Designing a minibinder for HypA

An arginine near the end of a helix marks one edge of this site on HypA, a hydrogenase maturation factor from Alphaproteobacteria. Beside it, a largely hydrophobic surface runs between the helix and an exposed strand. All structures and effects on binding described here are computed, and they may be mistaken.

Target sequence: MHELTICANLIELLDGERRRRGFRTVKRLRLEIGRFSCLDPEALRFAFEISSRDTFLHAAALEIERPPGRATCLDCGAAVEVESRLDACPHCGGVRLDPTGGDRMRLIEMEVR

Starting binder, 68 residues: QLNTPDSRIIFLFIRLREDGKVSPAINYLLIHKGKPYVYDPGEDTDDPEIIEKNEKKFLEWAKSIVAQ

Folding the sequences together gives this model.
Amino acid sequence: MHELTICANLIELLDGERRRRGFRTVKRLRLEIGRFSCLDPEALRFAFEISSRDTFLHAAALEIERPPGRATCLDCGAAVEVESRLDACPHCGGVRLDPTGGDRMRLIEMEVR
Amino acid sequence: QLNTPDSRIIFLFIRLREDGKVSPAINYLLIHKGKPYVYDPGEDTDDPEIIEKNEKKFLEWAKSIVAQ
């Protein structure tokens, strides 16, 4: 998975929204990159800044949030939030975590003009 | 078989903010083997029940593409 490929496809999809809705420029984007996703937020930010330069997204502020990884501990049954798939259960110290969320990339807000 | 090295799901639940007004803008994107697949649920809504149903439909559709 390449960050430039993700950015190119995202920009093209958002350009479709621009044409459909008639806005001209984007002031701000809010993006969620979950802690359990395989995406590097710094690499994605850099790819977006390069890819957006000559588009209607030029100078748009990119805000990135990092929702925690969510899992069910198979040792104690607790629903837990962790920062890494390698973390131990914060409730019991067990190492068997079954992921339940926090693995998605989402564009959650776009402020336009 | 989603969110693998060959497949990435991006859920686009956009709160579109224009002149202080907020409206929903919903799209779903699958990138599979470098190719984009856009799923348009046909409506923009903030009704959580409809959003959940459409997300499930998208995921089943995405799985069918990856299985080809």
């Amino acid at each position: 998975m390449h960050e430039l490929t993700i950015c190119a496809n995202l920009i093209e999809l958002l350009d479709g929204e621009r044409r459909r809705r008639g806005f001209r420029t984007v002031k701000r984007l809010r993006l969620e990159i979950g802690r359990f996703s395989c995406l590097d937020p710094e690499a994605l930010r850099f790819a977006f800044e390069i890819s957006s330069r000559d588009t209607f997204l030029h100078a748009a502020a990119l805000e990135i949030e990092r929702p925690p990884g969510r899992a069910t501990c198979l040792d104690c049954g607790a629903a837990v939030e962790v920062e890494s798939r390698l973390d131990a259960c914060p409730h019991c110290g067990g190492v068997r975590l079954d992921p339940t969320g926090g693995d998605r990339m989402r564009l959650i807000e776009m402020e336009v003009r | 078989q989603l969110n693998t090295p060959d497949s990435r799901i991006i859920f686009l639940f956009i709160r579109l903010r224009e002149d202080g007004k907020v409206s929903p803008a919903i799209n779903y994107l699958l990138i599979h083997k470098g190719k984009p697949y856009v799923y348009d649920p046909g409506e923009d809504t903030d009704d959580p029940e409809i959003i959940e149903k459409n997300e499930k439909k998208f995921l089943e559709w995405a799985k069918s593409i990856v299985a080809q």

The binder's first strand pairs with the target's backbone from Met105 to Val112, while its second and third lie against the helix that carries the arginine, Arg21. Each candidate is built on the baseline, the best design so far, and compared with it. Mutated residues always belong to the binder, and the residues they touch belong to the target.

Q: What does Pro24Tyr + Asn27Tyr do? In the second strand, Pro24 hydrogen-bonds through its backbone to Arg21, and Asn27 touches Leu13 and hydrogen-bonds to Glu17.

A: It comes out ahead in the prediction and becomes the baseline. Tyr24 keeps the backbone bond. Tyr27 retains the old contacts, lies against Glu17 and adds a hydrogen bond to Arg20. Fuller coverage of the helix may explain the gain, though either mutation could contribute.

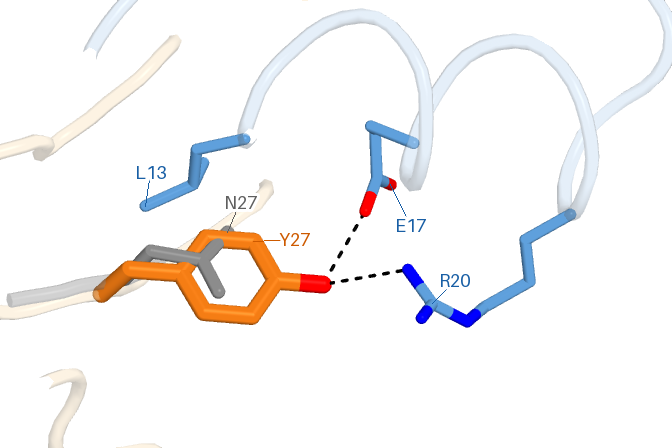
Asn27Tyr with target Leu13, Glu17 and Arg20, showing the old side chain in gray, the new one in orange and the target's residues in blue. Here and below, any dashes link polar atoms that lie close in one sampled model; the text counts only contacts that most of the models share.

Q: How does Ala25Asn + Tyr39Phe fare? Ala25, in the second strand, only grazes Glu17 and Arg21, and Tyr39, in the third, has no lasting target contact.

A: The pair is expected to hurt badly and is dropped. Asn25 hydrogen-bonds to both residues, while Phe39 stays out of contact. However, the binder's Tyr24 and Asp44 lose their bonds to Arg21, so the new bonds may come at the expense of existing ones.

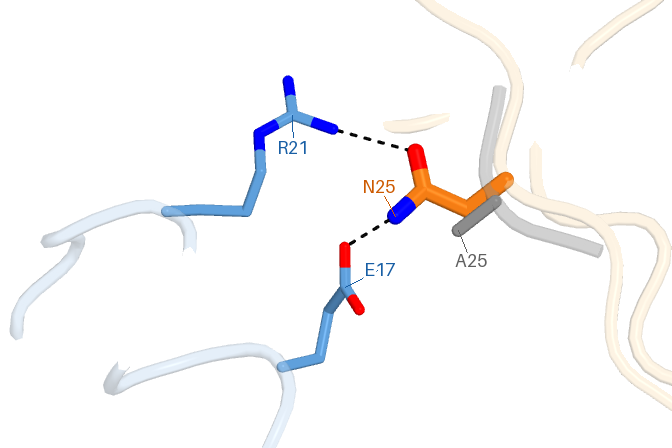
Ala25Asn beside target Glu17 and Arg21.

Q: What about Asn3His + Ser23Asp? Asn3, in a loop, brushes Asp103, and Ser23, in the second strand, hydrogen-bonds to Arg21.

A: This is predicted to diminish binding sharply, so the baseline stays. His3 gains a hydrogen bond to Asp103 and Asp23 a salt bridge with Arg21. Both look favorable, and although the binder's first strand sheds some contacts, the size of the loss is unexplained.

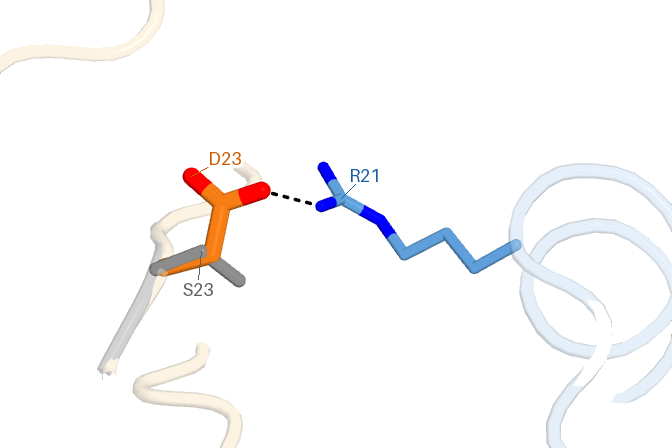
Ser23Asp beside target Arg21.

Q: What follows from Pro5Thr + Arg8Leu? The backbone of loop residue Pro5 hydrogen-bonds to His2. Arg8, in the first strand, rests against Ile6 and Leu39 and bonds to the backbone of Ser37.

A: The candidate comes out behind in the prediction and is set aside. Thr5 hardly reaches His2, and Leu8 keeps the hydrophobic contacts without the Ser37 bond. Giving up hydrogen bonds without covering new surface at these positions is a plausible cause.

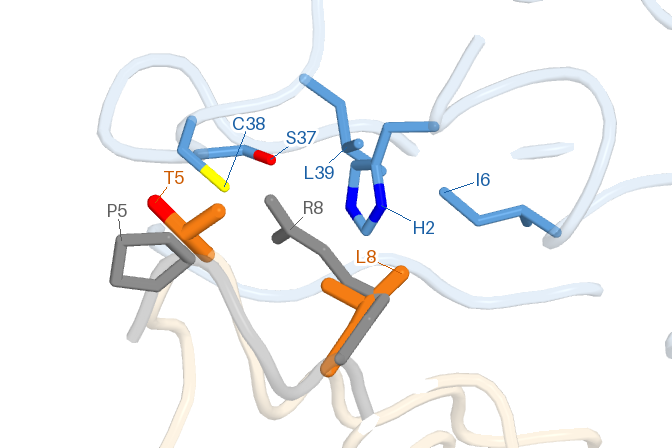
Arg8Leu and Pro5Thr with target His2, Ile6, Ser37, Cys38 and Leu39.

Q: How does Leu12Ile + Arg15Asn change the first strand? Leu12 touches Leu10 and Leu107. Arg15 pairs with the backbone of Ile108 and Met110, near the like-charged Arg30.

A: The pair is expected to hurt greatly and is not kept. Ile12 adds a contact with Leu13, and Asn15 preserves the pairing and adds a bond to the Ile108 backbone. These contacts do not explain the drop, though asparagine generally suits strands poorly.

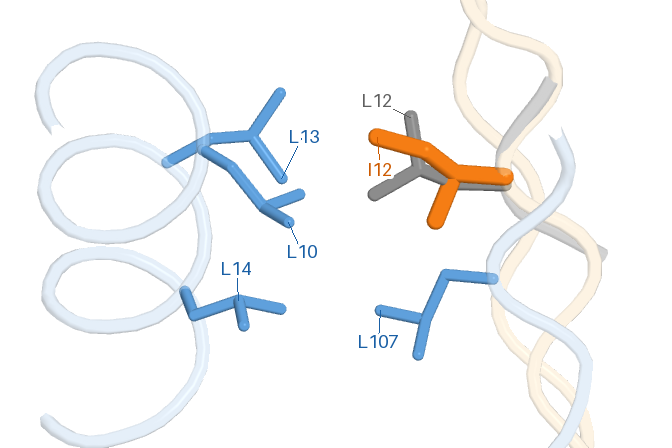
Leu12Ile among target Leu10, Leu13, Leu14 and Leu107.

Q: What happens with Pro36Thr + Glu55Gly? Pro36, in the third strand, sits against Asn9, and Glu55, in the binder's helix, forms a salt bridge with Arg104.

A: It falls far behind in the prediction and is discarded. The binder cannot be placed reliably, so its contacts are unknown. Glycine removes the charge and tends to destabilize helices, but losing the proline could also matter.

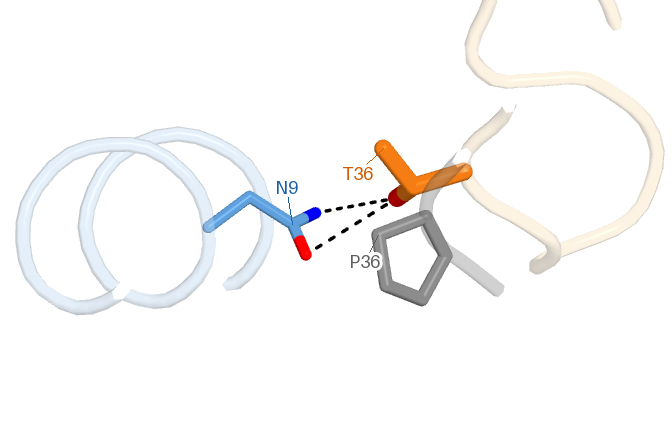
Pro36Thr with target Asn9.

Q: What is the effect of Leu12Val + Arg17Met? Leu12 meets Leu10 and Leu107. Further along the strand, Arg17 pairs with the Met110 and Val112 backbone, touches Glu111 and forms a salt bridge with Glu109, near Arg28.

A: Binding is predicted to diminish, and the baseline holds. The shorter Val12 reaches only Leu107. Met17 keeps the pairing and packing and avoids repulsion from Arg28, but has no salt bridge. Either loss could be responsible.

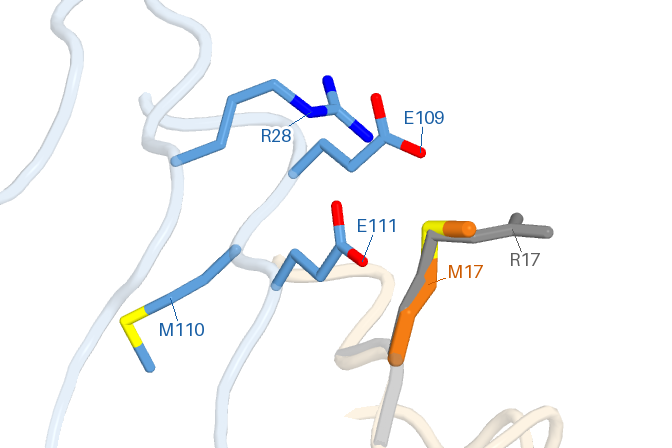
Arg17Met with target Arg28, Glu109, Met110 and Glu111.

Q: How does Phe13Pro + Leu16Ile compare? Both lie in the first strand, where Phe13 makes a backbone hydrogen bond with Leu107 and Leu16 touches Arg21 and Val112.

A: It is predicted to boost binding and is adopted as the baseline. Proline has no backbone hydrogen to donate, and the Leu107 bond disappears, but Pro13 settles against Arg106. Ile16 adds Met110 to its contacts. Better packing may outweigh the lost bond, though the two effects cannot be separated.

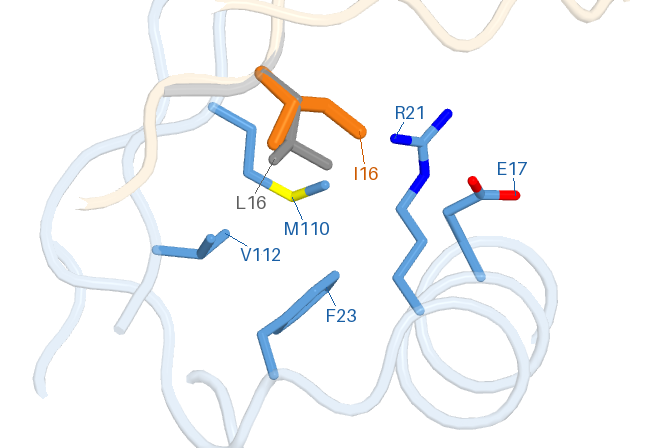
Leu16Ile with target Glu17, Arg21, Phe23, Met110 and Val112.

Q: Where does Asp19Tyr + Leu29His lead? Asp19, in a loop, skims Val112, and Leu29, in the second strand, rests against Asn9.

A: It lands far behind in the prediction and is not carried forward. Tyr19 reaches Arg113, but His29 has no consistent target contact, and the binder's Ile10, Leu12 and Pro13 each lose packing. A polar ring at position 29 may fit poorly against the helix.

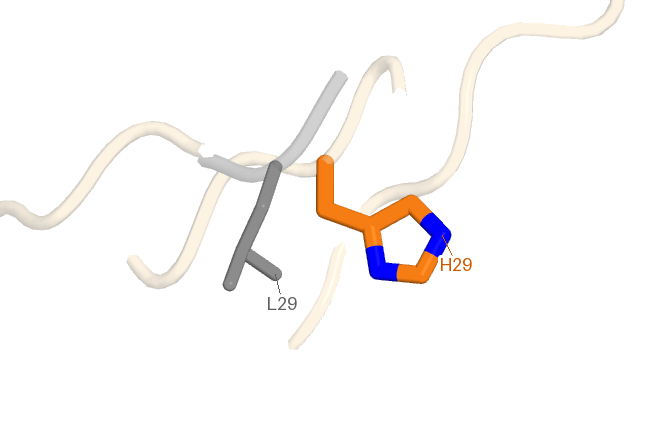
Leu29His, with the old binder laid onto the new pose and no target residue near enough to draw.

Q: What comes of Asn3Asp + Leu12Ala? Asn3 lightly touches Asp103, while Leu12 now nestles among Leu10, Leu13 and Leu107.

A: These mutations are expected to hurt, and neither is kept. Asp3 brings a negative charge close to Asp103, and Ala12 scarcely reaches Leu13 and Leu107. Repulsion and an underfilled hydrophobic patch are both reasonable explanations.

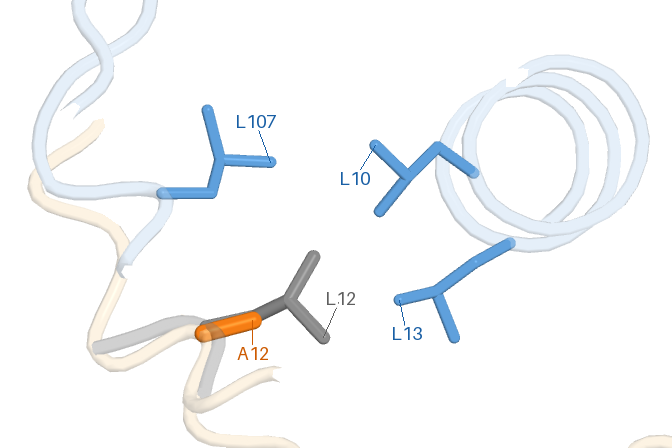
Leu12Ala with target Leu10, Leu13 and Leu107.

Q: What does Ile14Leu + Val38Thr do? Ile14, in the first strand, lies against Leu107, Glu109 and Met110, and Val38, in the third, touches Leu13.

A: The candidate comes out about level in the prediction, leaving the baseline in place. Leu14 keeps the same partners, while Thr38 only brushes Leu13. Position 14 seems to accept another hydrophobic side chain of the same size.

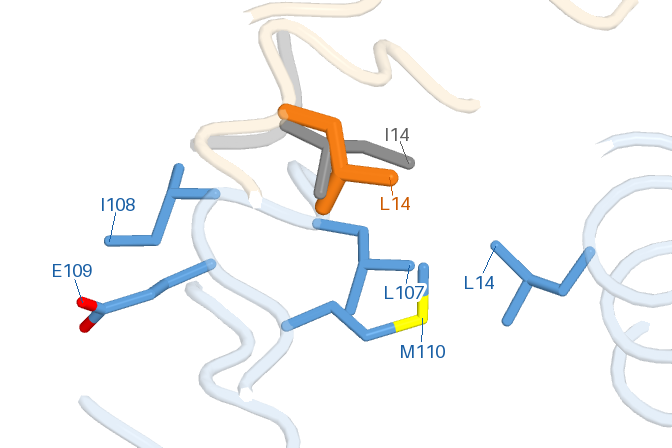
Ile14Leu with target Leu14, Leu107, Ile108, Glu109 and Met110.

Q: How does Leu12Ile + Glu55Gln turn out? Leu12 touches Leu10, Leu13 and Leu107, and Glu55 now forms salt bridges with both Arg104 and Arg106.

A: Predicted binding diminishes steeply, and the pair is dropped. Ile12 loses Leu10, and neutral Gln55 manages only a hydrogen bond to Arg104. The charge may matter, as the Glu55Gly candidate also hinted, but Leu12Ile has featured in a large loss before too.

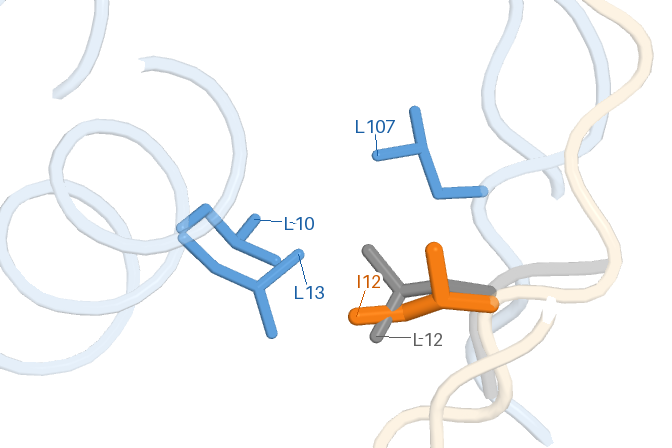
Leu12Ile with target Leu10, Leu13 and Leu107.

Q: What about Ile14Gln + Arg15Lys? Ile14 covers Leu107, Glu109 and Met110, and Arg15 pairs with the backbone of Ile108 and Met110.

A: This is expected to hurt severely, so the baseline stands. Lys15 keeps the pairing and touches Glu109, but Gln14 retains only Leu107. A polar amide probably suits this hydrophobic spot less than isoleucine or leucine does, although both candidates that replace Arg15 fare very poorly.

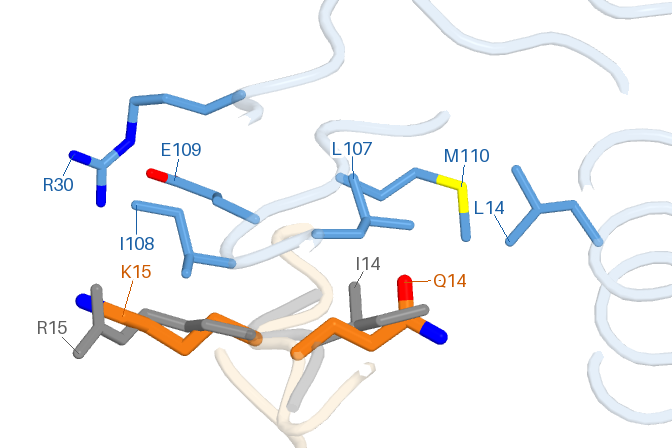
Ile14Gln and Arg15Lys with target Leu14, Arg30, Leu107, Ile108, Glu109 and Met110.

Q: What results from Pro13Tyr + Arg17Gln? Pro13 leans on Arg106. Arg17 still has its backbone pairing, its Glu111 contact and its salt bridge with Glu109.

A: The prediction puts it behind, and it is set aside. Tyr13 keeps the Arg106 contact and restores the backbone bond to Leu107, while Gln17 trades the salt bridge for a hydrogen bond. As with Arg17Met, the missing charge may be costly, though nearby binder residues also lose packing.

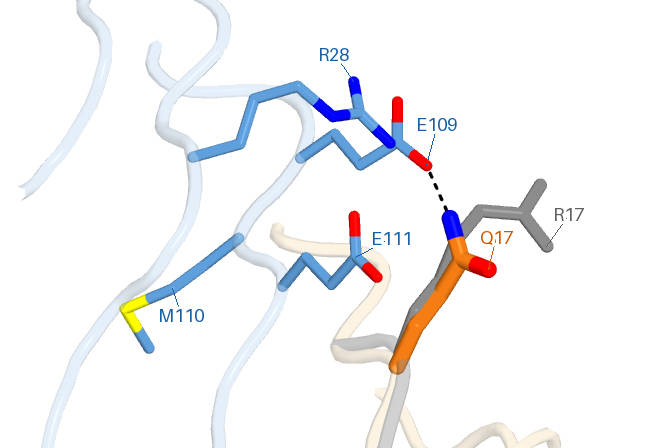
Arg17Gln with target Arg28, Glu109, Met110 and Glu111.

Q: How does Ile16Asp + Glu55Leu fare? Ile16 fits against Arg21, Met110 and Val112, and Glu55 bridges to Arg104 and Arg106.

A: It comes out far behind in the prediction and is discarded. No dependable binding arrangement emerges, so any reason is tentative. Aspartate would put a charge against hydrophobic side chains, and leucine cannot form salt bridges with the arginines.

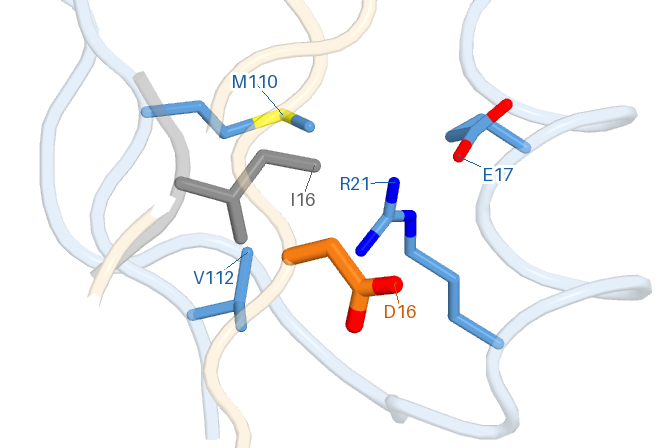
Ile16Asp, with the variant laid onto the earlier design's pose, beside target Glu17, Arg21, Met110 and Val112.

Q: What does Ile9Val + Glu18Val change? Toward opposite ends of the first strand, Ile9 grazes Met105 and Glu18 rests against Val112.

A: Predicted binding is essentially unchanged, and the baseline remains. Val9 has no persistent target contact, and Val18 still touches Val112. Neither the extra bulk at position 9 nor the charge at 18 appears important.

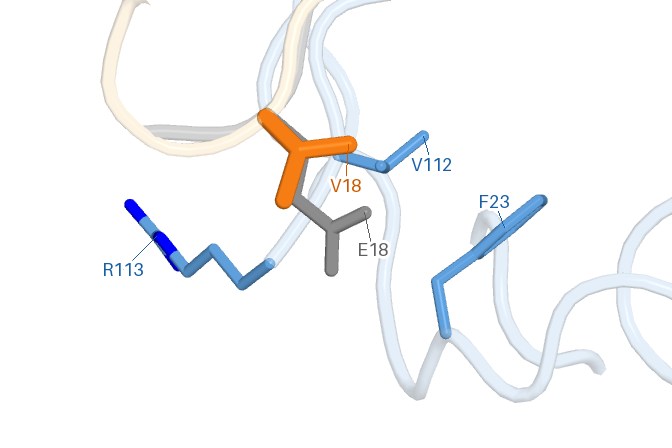
Glu18Val with target Phe23, Val112 and Arg113.

Q: What happens with Arg8Phe + Tyr27Leu? Arg8 touches Ile6 and Leu39. Tyr27 lies against Leu13 and Glu17 and hydrogen-bonds to Glu17 and Arg20.

A: The pair is expected to help and becomes the baseline. Phe8 adds Cys38 and Met105 to its partners, reaching surface that leucine did not. Leu27 keeps the packing without the hydrogen bonds. The ring's wider hydrophobic coverage is a likely contributor, although neither mutation is tested alone.

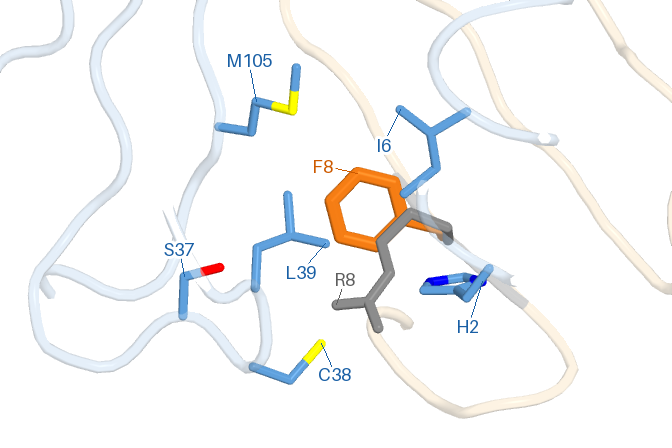
Arg8Phe with target His2, Ile6, Ser37, Cys38, Leu39 and Met105.

That candidate is the best overall. It differs from the start by Arg8Phe + Phe13Pro + Leu16Ile + Pro24Tyr + Asn27Leu, has a confidently modelled interface and comes out far ahead of the starting binder in the prediction.

Final binder: QLNTPDSFIIFLPIRIREDGKVSYAILYLLIHKGKPYVYDPGEDTDDPEIIEKNEKKFLEWAKSIVAQ

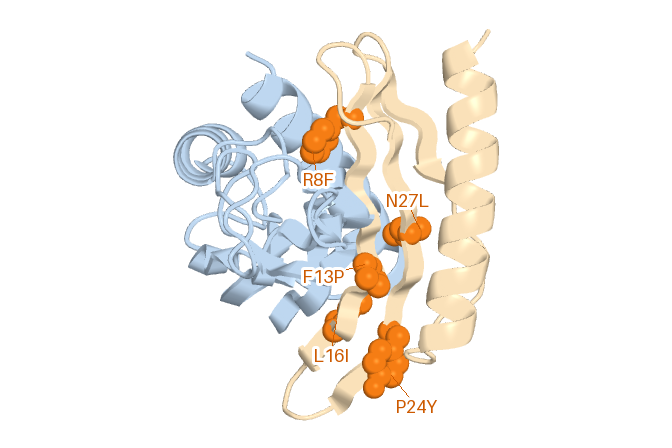
The whole final complex, with the target in pale blue, the binder in pale orange and side chains that differ from the start as orange spheres.

Q: What does this target want from a binder?

A: Mutations came in pairs, so each preference is an inference. The predictions favor a strand whose positions 11, 15 and 17 pair with the target's backbone, with hydrophobic side chains filling the neighboring surface. That means phenylalanine at 8 near target Leu39 and Met105, leucine at 12 and isoleucine or leucine at 14 against target Leu107, and isoleucine at 16 against target Met110 and Val112. Proline is accommodated at 13. Facing the target's helix, they favor leucine at binder positions 27 and 29, alongside tyrosine at 24.

They also favor keeping the binder's Arg15, its Arg17 opposite target Glu109, and its Glu55 opposite target Arg104 and Arg106. They weigh against smaller or beta-branched residues at 12, polar ones at 14, 16 or 29, and removing the charge at 17 or 55. Extra polar bonds to target Arg21 from positions 23 or 25 appear only in candidates predicted to bind far more weakly.